The starting design is a nanobody against a cystatin domain-containing protein from Streptomyces sp. GS7. Its CDR3 runs along a target strand, CDR2 meets the end of a helix, and CDR1 reaches the C-terminal tail. All structures and outcomes here are computed; none was measured.

Target: MAATYFGLKESSKRAGRTNFLGLAEIEKAETRTVAGTMYYIQVKAGESSCKVAEEANWTPEGCGATDPANAKSCTMRVVHRAWQTAAPYELMGGTCKEL

Starting nanobody: QVQLVESGGGLVQAGGSLRLSCAASGRTSRIRTMGWFRQAQGKEREFVATINRRGRSTYYTNSVKGRFTISRDDATNTVYLQMNSLKPEDTAIYYCAAAGGYVFEDDPNEEFFDYWGQGTQVTVSS

A model of the two together, with the target as the first chain:
């Protein structure tokens, strides 16, 4: 879950969105041992009510997709490096459909 | 429907430069990402570069980083690929592509892209 939420938040920032993408459904998640743990994540995600500019207010309970029936596919690769306690996650890549 | 039309291809000496253009027309309001793929004779088509509409983030395949620059003009829905320090290995048909979503990786699957141009030939002589 933490890798998924991180990936959606980071992809939202990279896309220049006003509101974070919120999770609607996890379709697939796989892991691979690398220098850390690589997560290969496929979800349905849609616009949340949570603004990127107000990230400090973000919660997993409040920032889900507001219209999950219209959520779109995202794929994400997120690495977790447990020894990097200040920033243990990094978005390595992915794509998100919109609309 | 969206139509993509490439231009700017041609023959150039190694070390030279070319600028490719791709103009999008039709129902362009849902295009979120435009970019370039290329296909050398006898090889699979490979990703070159993309630029996202929002935030203008760019992604490049490793072999072109530092030599190619992608840019876009949102008013005209046109994307450009400035190709500097060209090598014979850059010889290929270059295809413009567009998608209704966002790319944030250096090796996106071409199936993500919904619209494709006809291609423009770039030939780099040694």
């Amino acid at each position: 879950m933490a890798a998924t939420y991180f990936g959606l938040k980071e992809s939202s920032k990279r896309a220049g969105r006003t509101n974070f993408l919120g999770l609607a459904e996890i379709e697939k998640a796989e892991t691979r041992t690398v220098a850390g743990t690589m997560y290969y994540i496929q979800v349905k995600a849609g616009e949340s009510s949570c603004k990127v500019a107000e990230e400090a207010n973000w919660t997993p309970e409040g920032c889900g997709a507001t219209d999950p029936a219209n959520a779109k596919s995202c794929t994400m690769r997120v690495v977790h490096r447990a020894w990097q306690t200040a920033a243990p996650y990094e978005l390595m890549g992915g794509t998100c459909k919109e609309l | 429907q969206v139509q993509l039309v490439e231009s700017g291809g041609g023959l150039v000496q190694a070390g030279g430069s070319l600028r490719l253009s791709c103009a999008a027309s039709g129902r362009t309001s849902r295009i979120r990402t435009m970019g370039w793929f290329r296909q050398a004779q006898g090889k699979e088509r490979e990703f070159v570069a993309t630029i996202n509409r929002r935030g203008r983030s760019t992604y490049y395949t490793n072999s072109v980083k530092g030599r190619f620059t992608i840019s876009r003009d949102d008013a005209t829905n046109t994307v450009y690929l400035q190709m500097n320090s060209l090598k014979p290995e850059d010889t290929a048909i270059y295809y413009c592509a567009a998608a209704g979503g966002y790319v944030f990786e250096d090796d996106p699957n071409e199936e993500f892209f919904d619209y494709w141009g006809q291609g423009t030939q770039v030939t780099v002589s040694s």

Numbering runs sequentially along each chain, without an antibody scheme. Binder Gly100, Tyr102 and Phe104 pair their backbones with target Glu98, Cys96 and Gly94. Binder Arg32, Glu105 and Asp114 form salt bridges with target Glu98, Arg77 and Lys97. Each round mutates the working design, the best nanobody so far, and is judged against it.

## Round 1

Q: What do glycine 100 to asparagine and glycine 101 to arginine, both in CDR3, do?

A: The variant ranks about the same and is not kept. Asn100 preserves the backbone bond to target Glu98. Arg101 reaches target Thr95 and Lys97, which glycine could hardly do, but repulsion from the lysine may offset the gain.

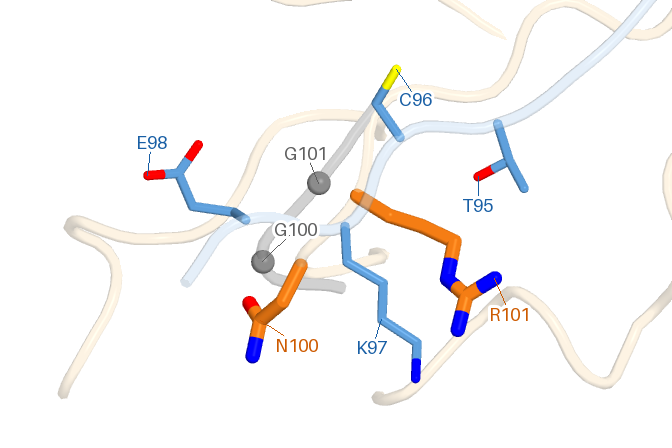
Asn100 and Arg101 near target Thr95 to Glu98, with old side chains gray, new ones orange and target residues blue. These views use one predicted model apiece and draw its polar contacts as dashes; only those that persist from model to model count as bonds in the text.

## Round 2

Q: How do serine 57 to glutamate (CDR2) and phenylalanine 104 to methionine (CDR3) fare?

A: They are predicted to hurt and are dropped. Ser57 bonded to the backbone of target Arg14, while Phe104 lay against target Ser11, Met76, Leu91 and Gly93 to Cys96. The variant cannot be placed reliably, but flexible methionine may fill that patch less well than a flat ring.

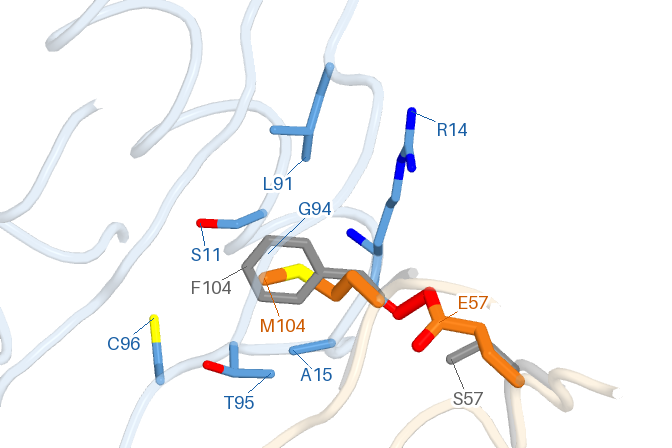
Glu57 and Met104 with target Arg14, Leu91 and Gly94.

## Round 3

Q: What follows from phenylalanine 112 to tyrosine and aspartate 114 to glutamate in CDR3?

A: A far weaker binder is expected, so neither stays. Phe112 covered target Thr95 to Lys97, and Asp114 paired with that lysine. An added hydroxyl and a longer acid seem modest changes, and with the new placement uncertain, contacts cannot explain the loss.

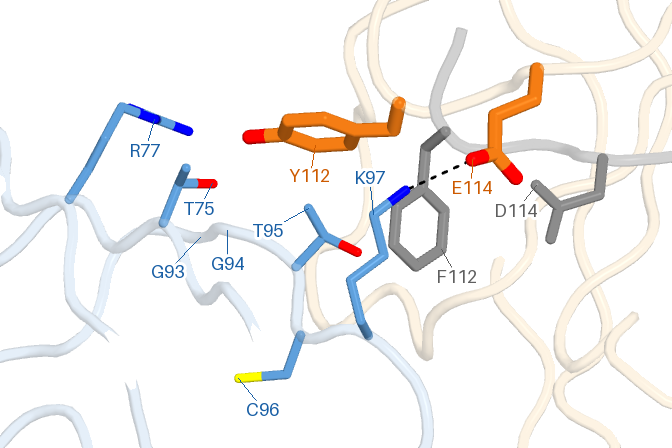
Tyr112 and Glu114 with target Thr95, Cys96 and Lys97.

## Round 4

Q: What about arginine 54 to methionine (CDR2) with phenylalanine 104 to glutamine (CDR3)?

A: The pair ranks far worse and is discarded. Arg54 rested on target Ala15 to Arg17, despite the like charge. No dependable pose emerges, though polar glutamine is plausibly a poor substitute for Phe104 on its largely nonpolar patch.

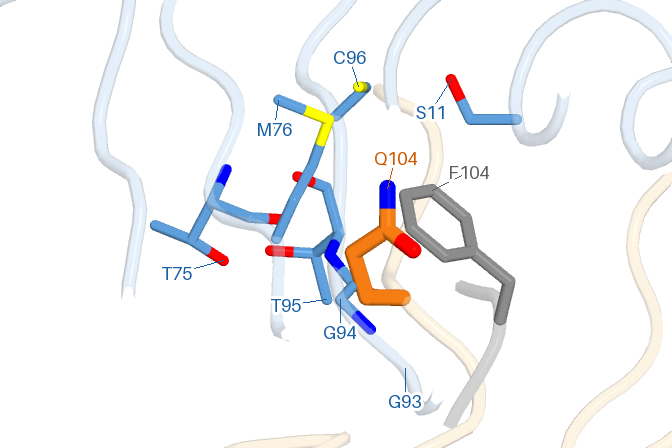
Gln104, laid onto the earlier design's pose, near target Ser11, Met76 and Gly94.

## Round 5

Q: How does serine 57 to tryptophan (CDR2) combine with glycine 100 to asparagine (CDR3)?

A: Together they are predicted to stabilize the complex, and both enter the working design. Trp57 trades serine's hydrogen bond for packing against target Arg14, and aromatic rings suit arginine's flat, charged end. Asn100 keeps its backbone bond to target Glu98, while binder Arg30 gains one to target Leu99. Neither mutation can be credited alone.

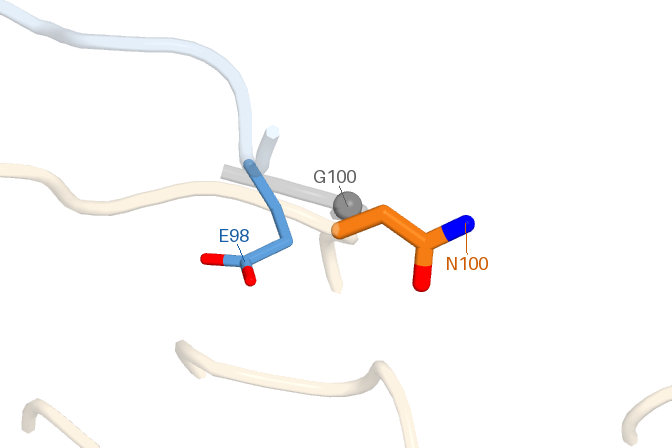
Asn100 beside target Glu98.

## Round 6

Q: What happens with glycine 101 to arginine and tyrosine 102 to alanine in CDR3?

A: This variant ranks better and becomes the working design. Arg101 lies along target Lys97 despite their shared charge. Ala102 still touches target Ala15 and pairs with Cys96, adding a backbone bond to Thr95. Binder Arg32 now reaches target Ala15, perhaps using space the tyrosine vacated, while binder Phe112 loses target Cys96 and Lys97.

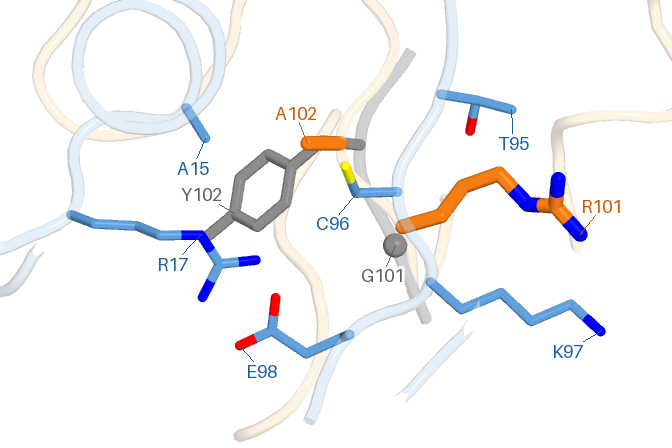
Arg101 and Ala102 with target Ala15, Thr95, Cys96 and Lys97.

## Round 7

Q: Where do arginine 54 to lysine (CDR2) and glutamate 105 to glutamine (CDR3) lead?

A: They are predicted to be tolerated, without displacing the working design. Lys54 stays against target Gly16 and adds a hydrogen bond to Thr18. Neutral Gln105 loses the salt bridge to target Arg77 but still bonds to Gly94. The bridge may be dispensable, or the changes may cancel.

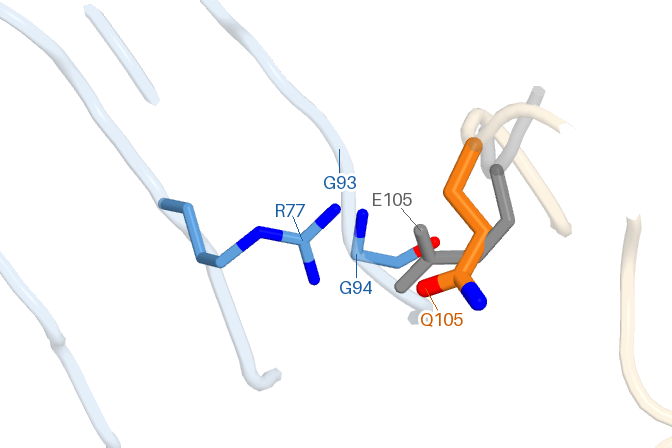
Gln105 near target Arg77, Gly93 and Gly94.

## Round 8

Q: What is the effect of arginine 56 to histidine (CDR2) and asparagine 100 to glycine (CDR3)?

A: They are predicted to destabilize the complex greatly and are rejected. Shorter His56 keeps target Gly16 but loses Arg14. Gly100 retains the backbone bond to target Glu98, yet binder Arg30 releases the tail, possibly because glycine loosens the neighbouring loop.

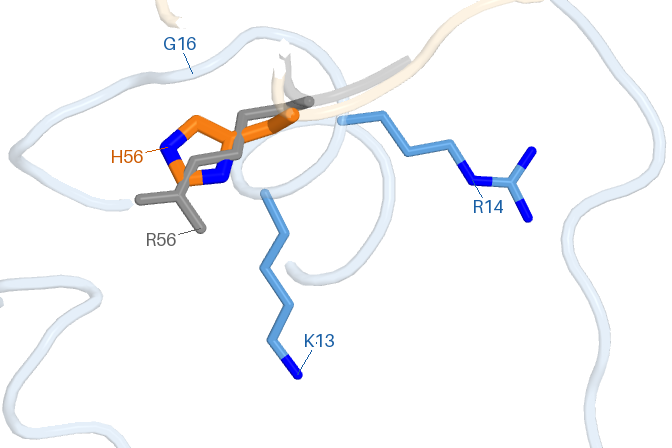
His56 near target Lys13, Arg14 and Gly16.

## Round 9

Q: How do arginine 32 to tryptophan (CDR1) and tryptophan 57 to tyrosine (CDR2) compare?

A: The ranking hardly moves, and the working design stands. Trp32 gives up the salt bridge to target Glu98 and the repulsion from Arg17, while still touching both and bonding to Ala15's backbone. Tyr57 covers target Arg14 as tryptophan did. Reach may matter more than charge at position 32.

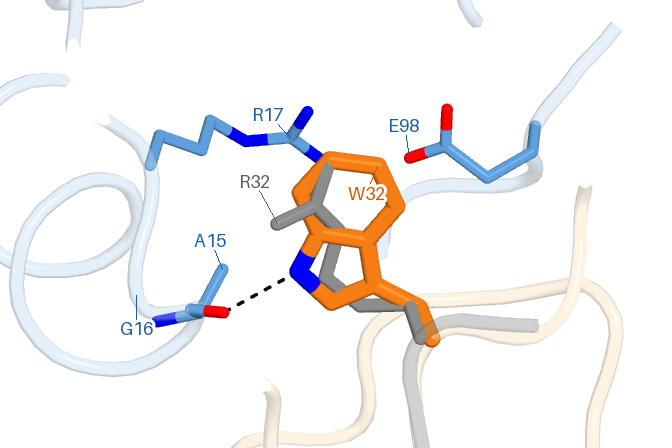
Trp32 with target Ala15, Arg17 and Glu98.

## Round 10

Q: What comes of arginine 53 to tryptophan (CDR2) and alanine 102 to tyrosine (CDR3)?

A: They are expected to hurt badly and are not adopted. Position 53 only grazes the target with either residue. Tyr102 loses the backbone bond to target Thr95, and binder Arg30 and Arg32 lose their bonds to the target backbone. The restored ring may crowd CDR1.

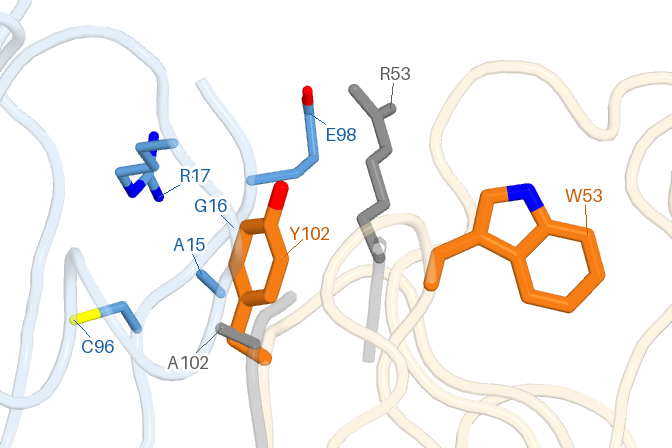
Trp53 and Tyr102 with target Ala15, Cys96 and Glu98.

## Round 11

Q: What do asparagine 52 to proline and tryptophan 57 to tyrosine, both in CDR2, do?

A: A stronger binder is expected, and both are carried forward. Pro52 gives up a hydrogen bond to target Arg14 but stays against Ala15. Tyr57 still covers target Arg14, which gains a bond from binder Tyr59. Proline may stiffen the loop favorably, though its effect is not isolated.

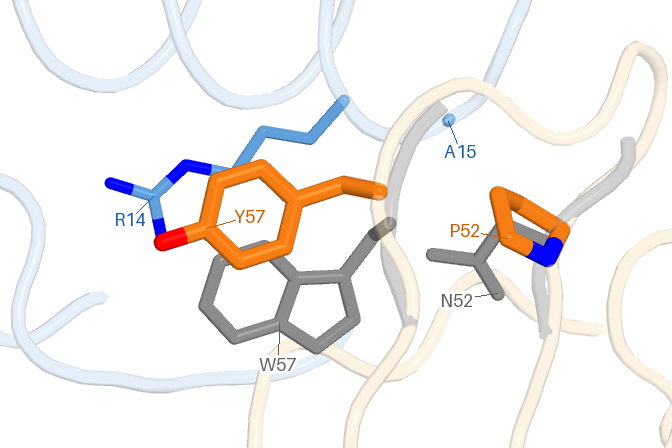
Pro52 and Tyr57 with target Arg14 and Ala15.

## Round 12

Q: How do proline 52 to alanine (CDR2) and phenylalanine 112 to arginine (CDR3) fare?

A: The variant ranks far worse and is set aside. Ala52 and Arg112 still touch target Ala15 and Thr95, respectively, but binder Tyr59 and Arg101 lose their bonds to target Arg14 and Thr95. A looser CDR2, or extra positive charge near target Lys97, could be responsible.

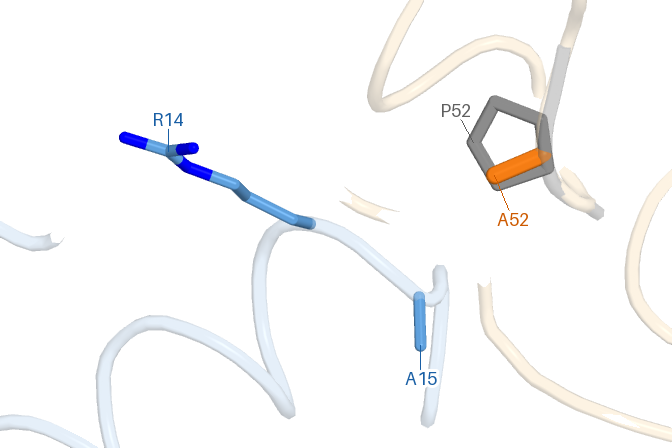
Ala52 near target Arg14 and Ala15.

## Round 13

Q: What about tyrosine 57 to proline (CDR2) with glutamate 105 to glutamine (CDR3)?

A: The pair is predicted to be severely damaging and is dropped. Tyr57 covered target Arg14 and Glu105 paired with target Arg77; their replacements cannot be located with confidence. Since Gln105 was tolerated in round 7, suspicion falls on proline, which removes the aromatic ring and constrains the backbone.

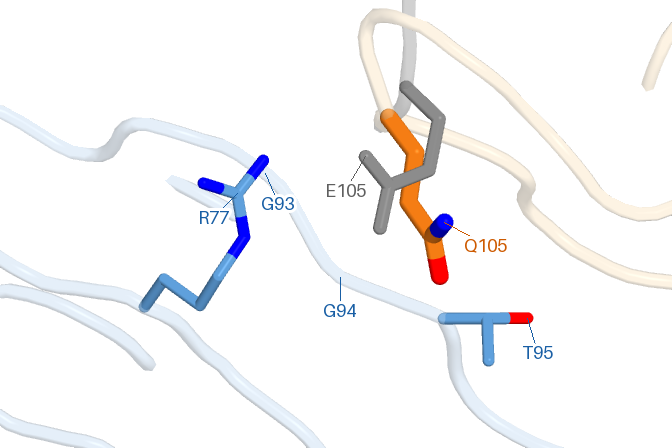
Gln105 with target Arg77, Gly93 and Gly94.

## Round 14

Q: What follows from arginine 54 to tyrosine (CDR2) and glutamate 105 to proline (CDR3)?

A: A much weaker binder is expected, so neither is kept. Arg54 touched target Gly16, and Glu105 engaged target Arg77 and Gly94. The new pose is uncertain, but proline lacks the polar group with which glutamate and glutamine bonded to target Gly94, and it may distort CDR3.

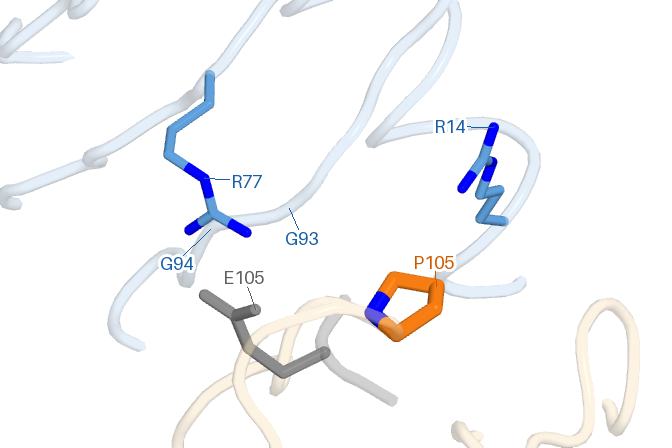
Pro105, laid onto the earlier design's pose, near target Arg77 and Gly94.

## Round 15

Q: Where do arginine 54 to serine (CDR2) and phenylalanine 104 to tyrosine (CDR3) lead?

A: They rank far worse and are discarded. Short Ser54 merely brushes target Gly16, and binder Arg56 loses its contacts too. Tyr104 keeps the backbone bond to target Gly94 but loses Arg14, Leu91, Gly93 and Cys96, suggesting that the patch accommodates a hydroxyl poorly.

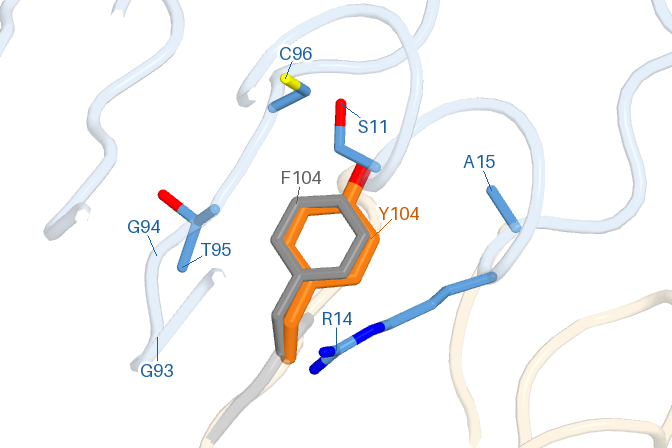
Tyr104 with target Ser11, Arg14, Gly94 and Cys96.

## Round 16

Q: What happens with arginine 30 to tyrosine (CDR1) and arginine 54 to serine (CDR2)?

A: They are predicted to destabilize the complex and are not kept. Tyr30 leans on target Leu99 but loses arginine's bonds to the backbone of Glu98 and Leu99. Ser54 again scarcely reaches target Gly16, and binder Arg56 again disengages. Both positions seem to suit long hydrogen-bond donors.

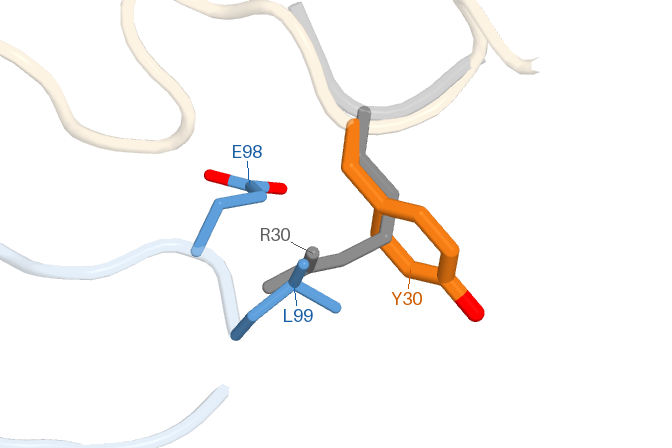
Tyr30 near target Glu98 and Leu99.

## Round 17

Q: What is the effect of arginine 32 to asparagine (CDR1) and tyrosine 57 to glycine (CDR2)?

A: Both are rejected, as the variant ranks far worse. Asn32 hydrogen-bonds to target Glu98 but no longer spans to Ala15 and Arg17. Gly57 has no side chain to cover target Arg14. Lost contact at both sites probably contributes.

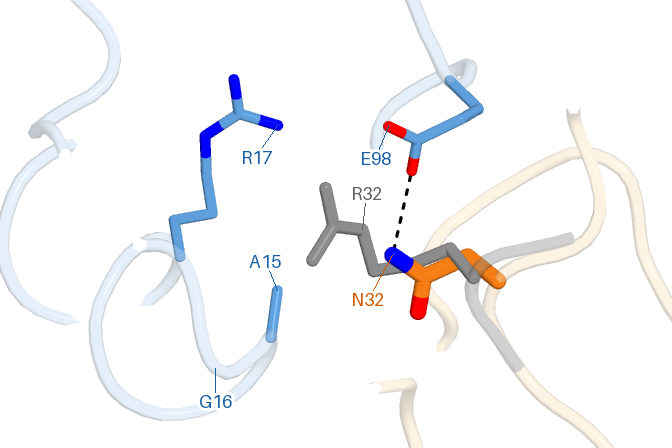
Asn32 with target Ala15, Arg17 and Glu98.

## Round 18

Q: How do arginine 32 to tyrosine (CDR1) and valine 103 to methionine (CDR3) compare?

A: They are expected to hurt greatly and are dropped. Tyr32 touches only target Glu98, missing the Ala15 bond that arginine and tryptophan made, so bulk alone seems insufficient. Met103 only skims target Thr95, where compact valine sat closely.

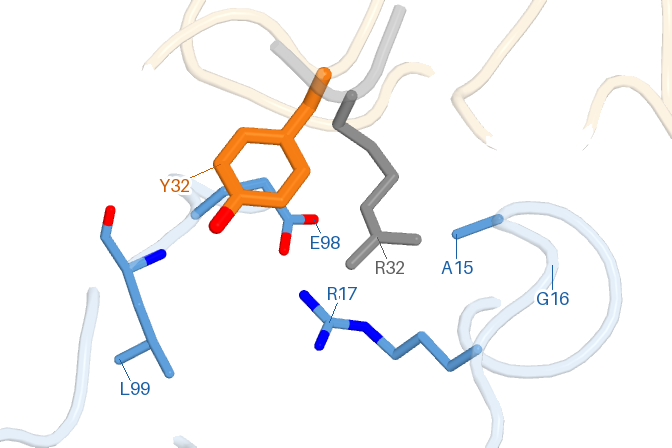
Tyr32 with target Ala15, Arg17 and Glu98.

## Round 19

Q: What comes of asparagine 100 to tryptophan and alanine 102 to tyrosine in CDR3?

A: The pair is predicted to be highly damaging and is not adopted. Trp100 loses the backbone bond to target Glu98. Tyr102 still pairs with target Cys96 and touches Ala15, but binder Arg32 loses its hold on that alanine, as in round 10. Crowding is a plausible cause.

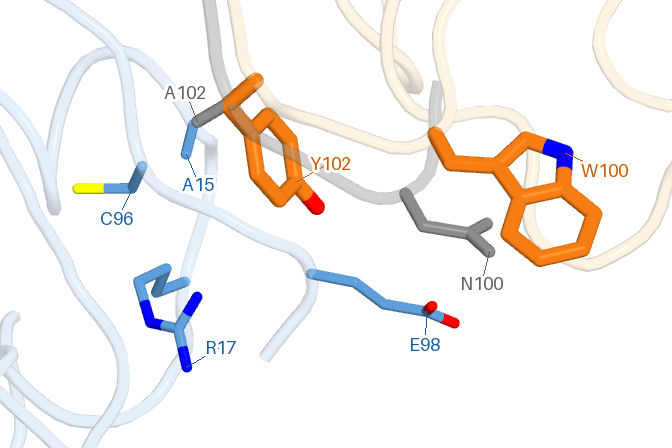
Trp100 and Tyr102 with target Ala15, Cys96 and Glu98.

## What the target wants

The best design comes from round 11 and carries Pro52, Tyr57, Asn100, Arg101 and Ala102. It ranks far better than the start, with a confidently predicted interface.

Final nanobody: QVQLVESGGGLVQAGGSLRLSCAASGRTSRIRTMGWFRQAQGKEREFVATIPRRGRYTYYTNSVKGRFTISRDDATNTVYLQMNSLKPEDTAIYYCAAANRAVFEDDPNEEFFDYWGQGTQVTVSS

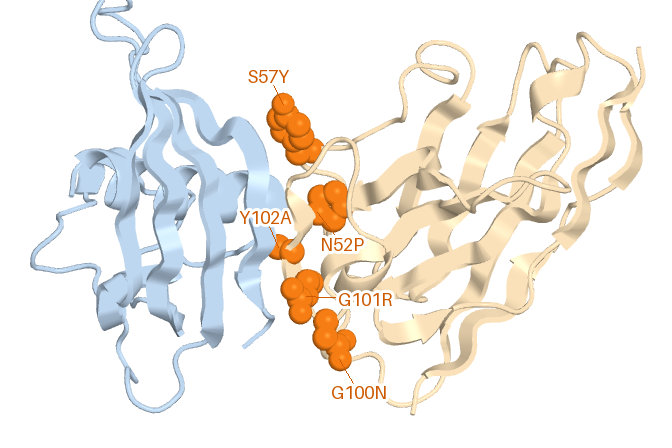
The final complex, with the target pale blue, the binder pale orange and side chains that differ from the start as orange spheres.

Because mutations came in pairs, single-position preferences remain inferences. The predictions favor a CDR3 whose backbone pairs with target Gly94, Cys96 and Glu98. It does best with asparagine at 100, arginine at 101, small alanine at 102, valine at 103, phenylalanine at 104 and 112, and glutamate or perhaps glutamine at 105.

In CDR2, they favor proline at 52, long basic residues at 54 and 56, and aromatic cover for target Arg14 at 57. In CDR1, they favor Arg30 holding the target's tail and arginine or tryptophan at 32, spanning target Ala15 to Glu98.

They argue against bulky rings at 100 and 102, replacing Phe104, short side chains at 32, 54 and 57, and proline at 57 or 105.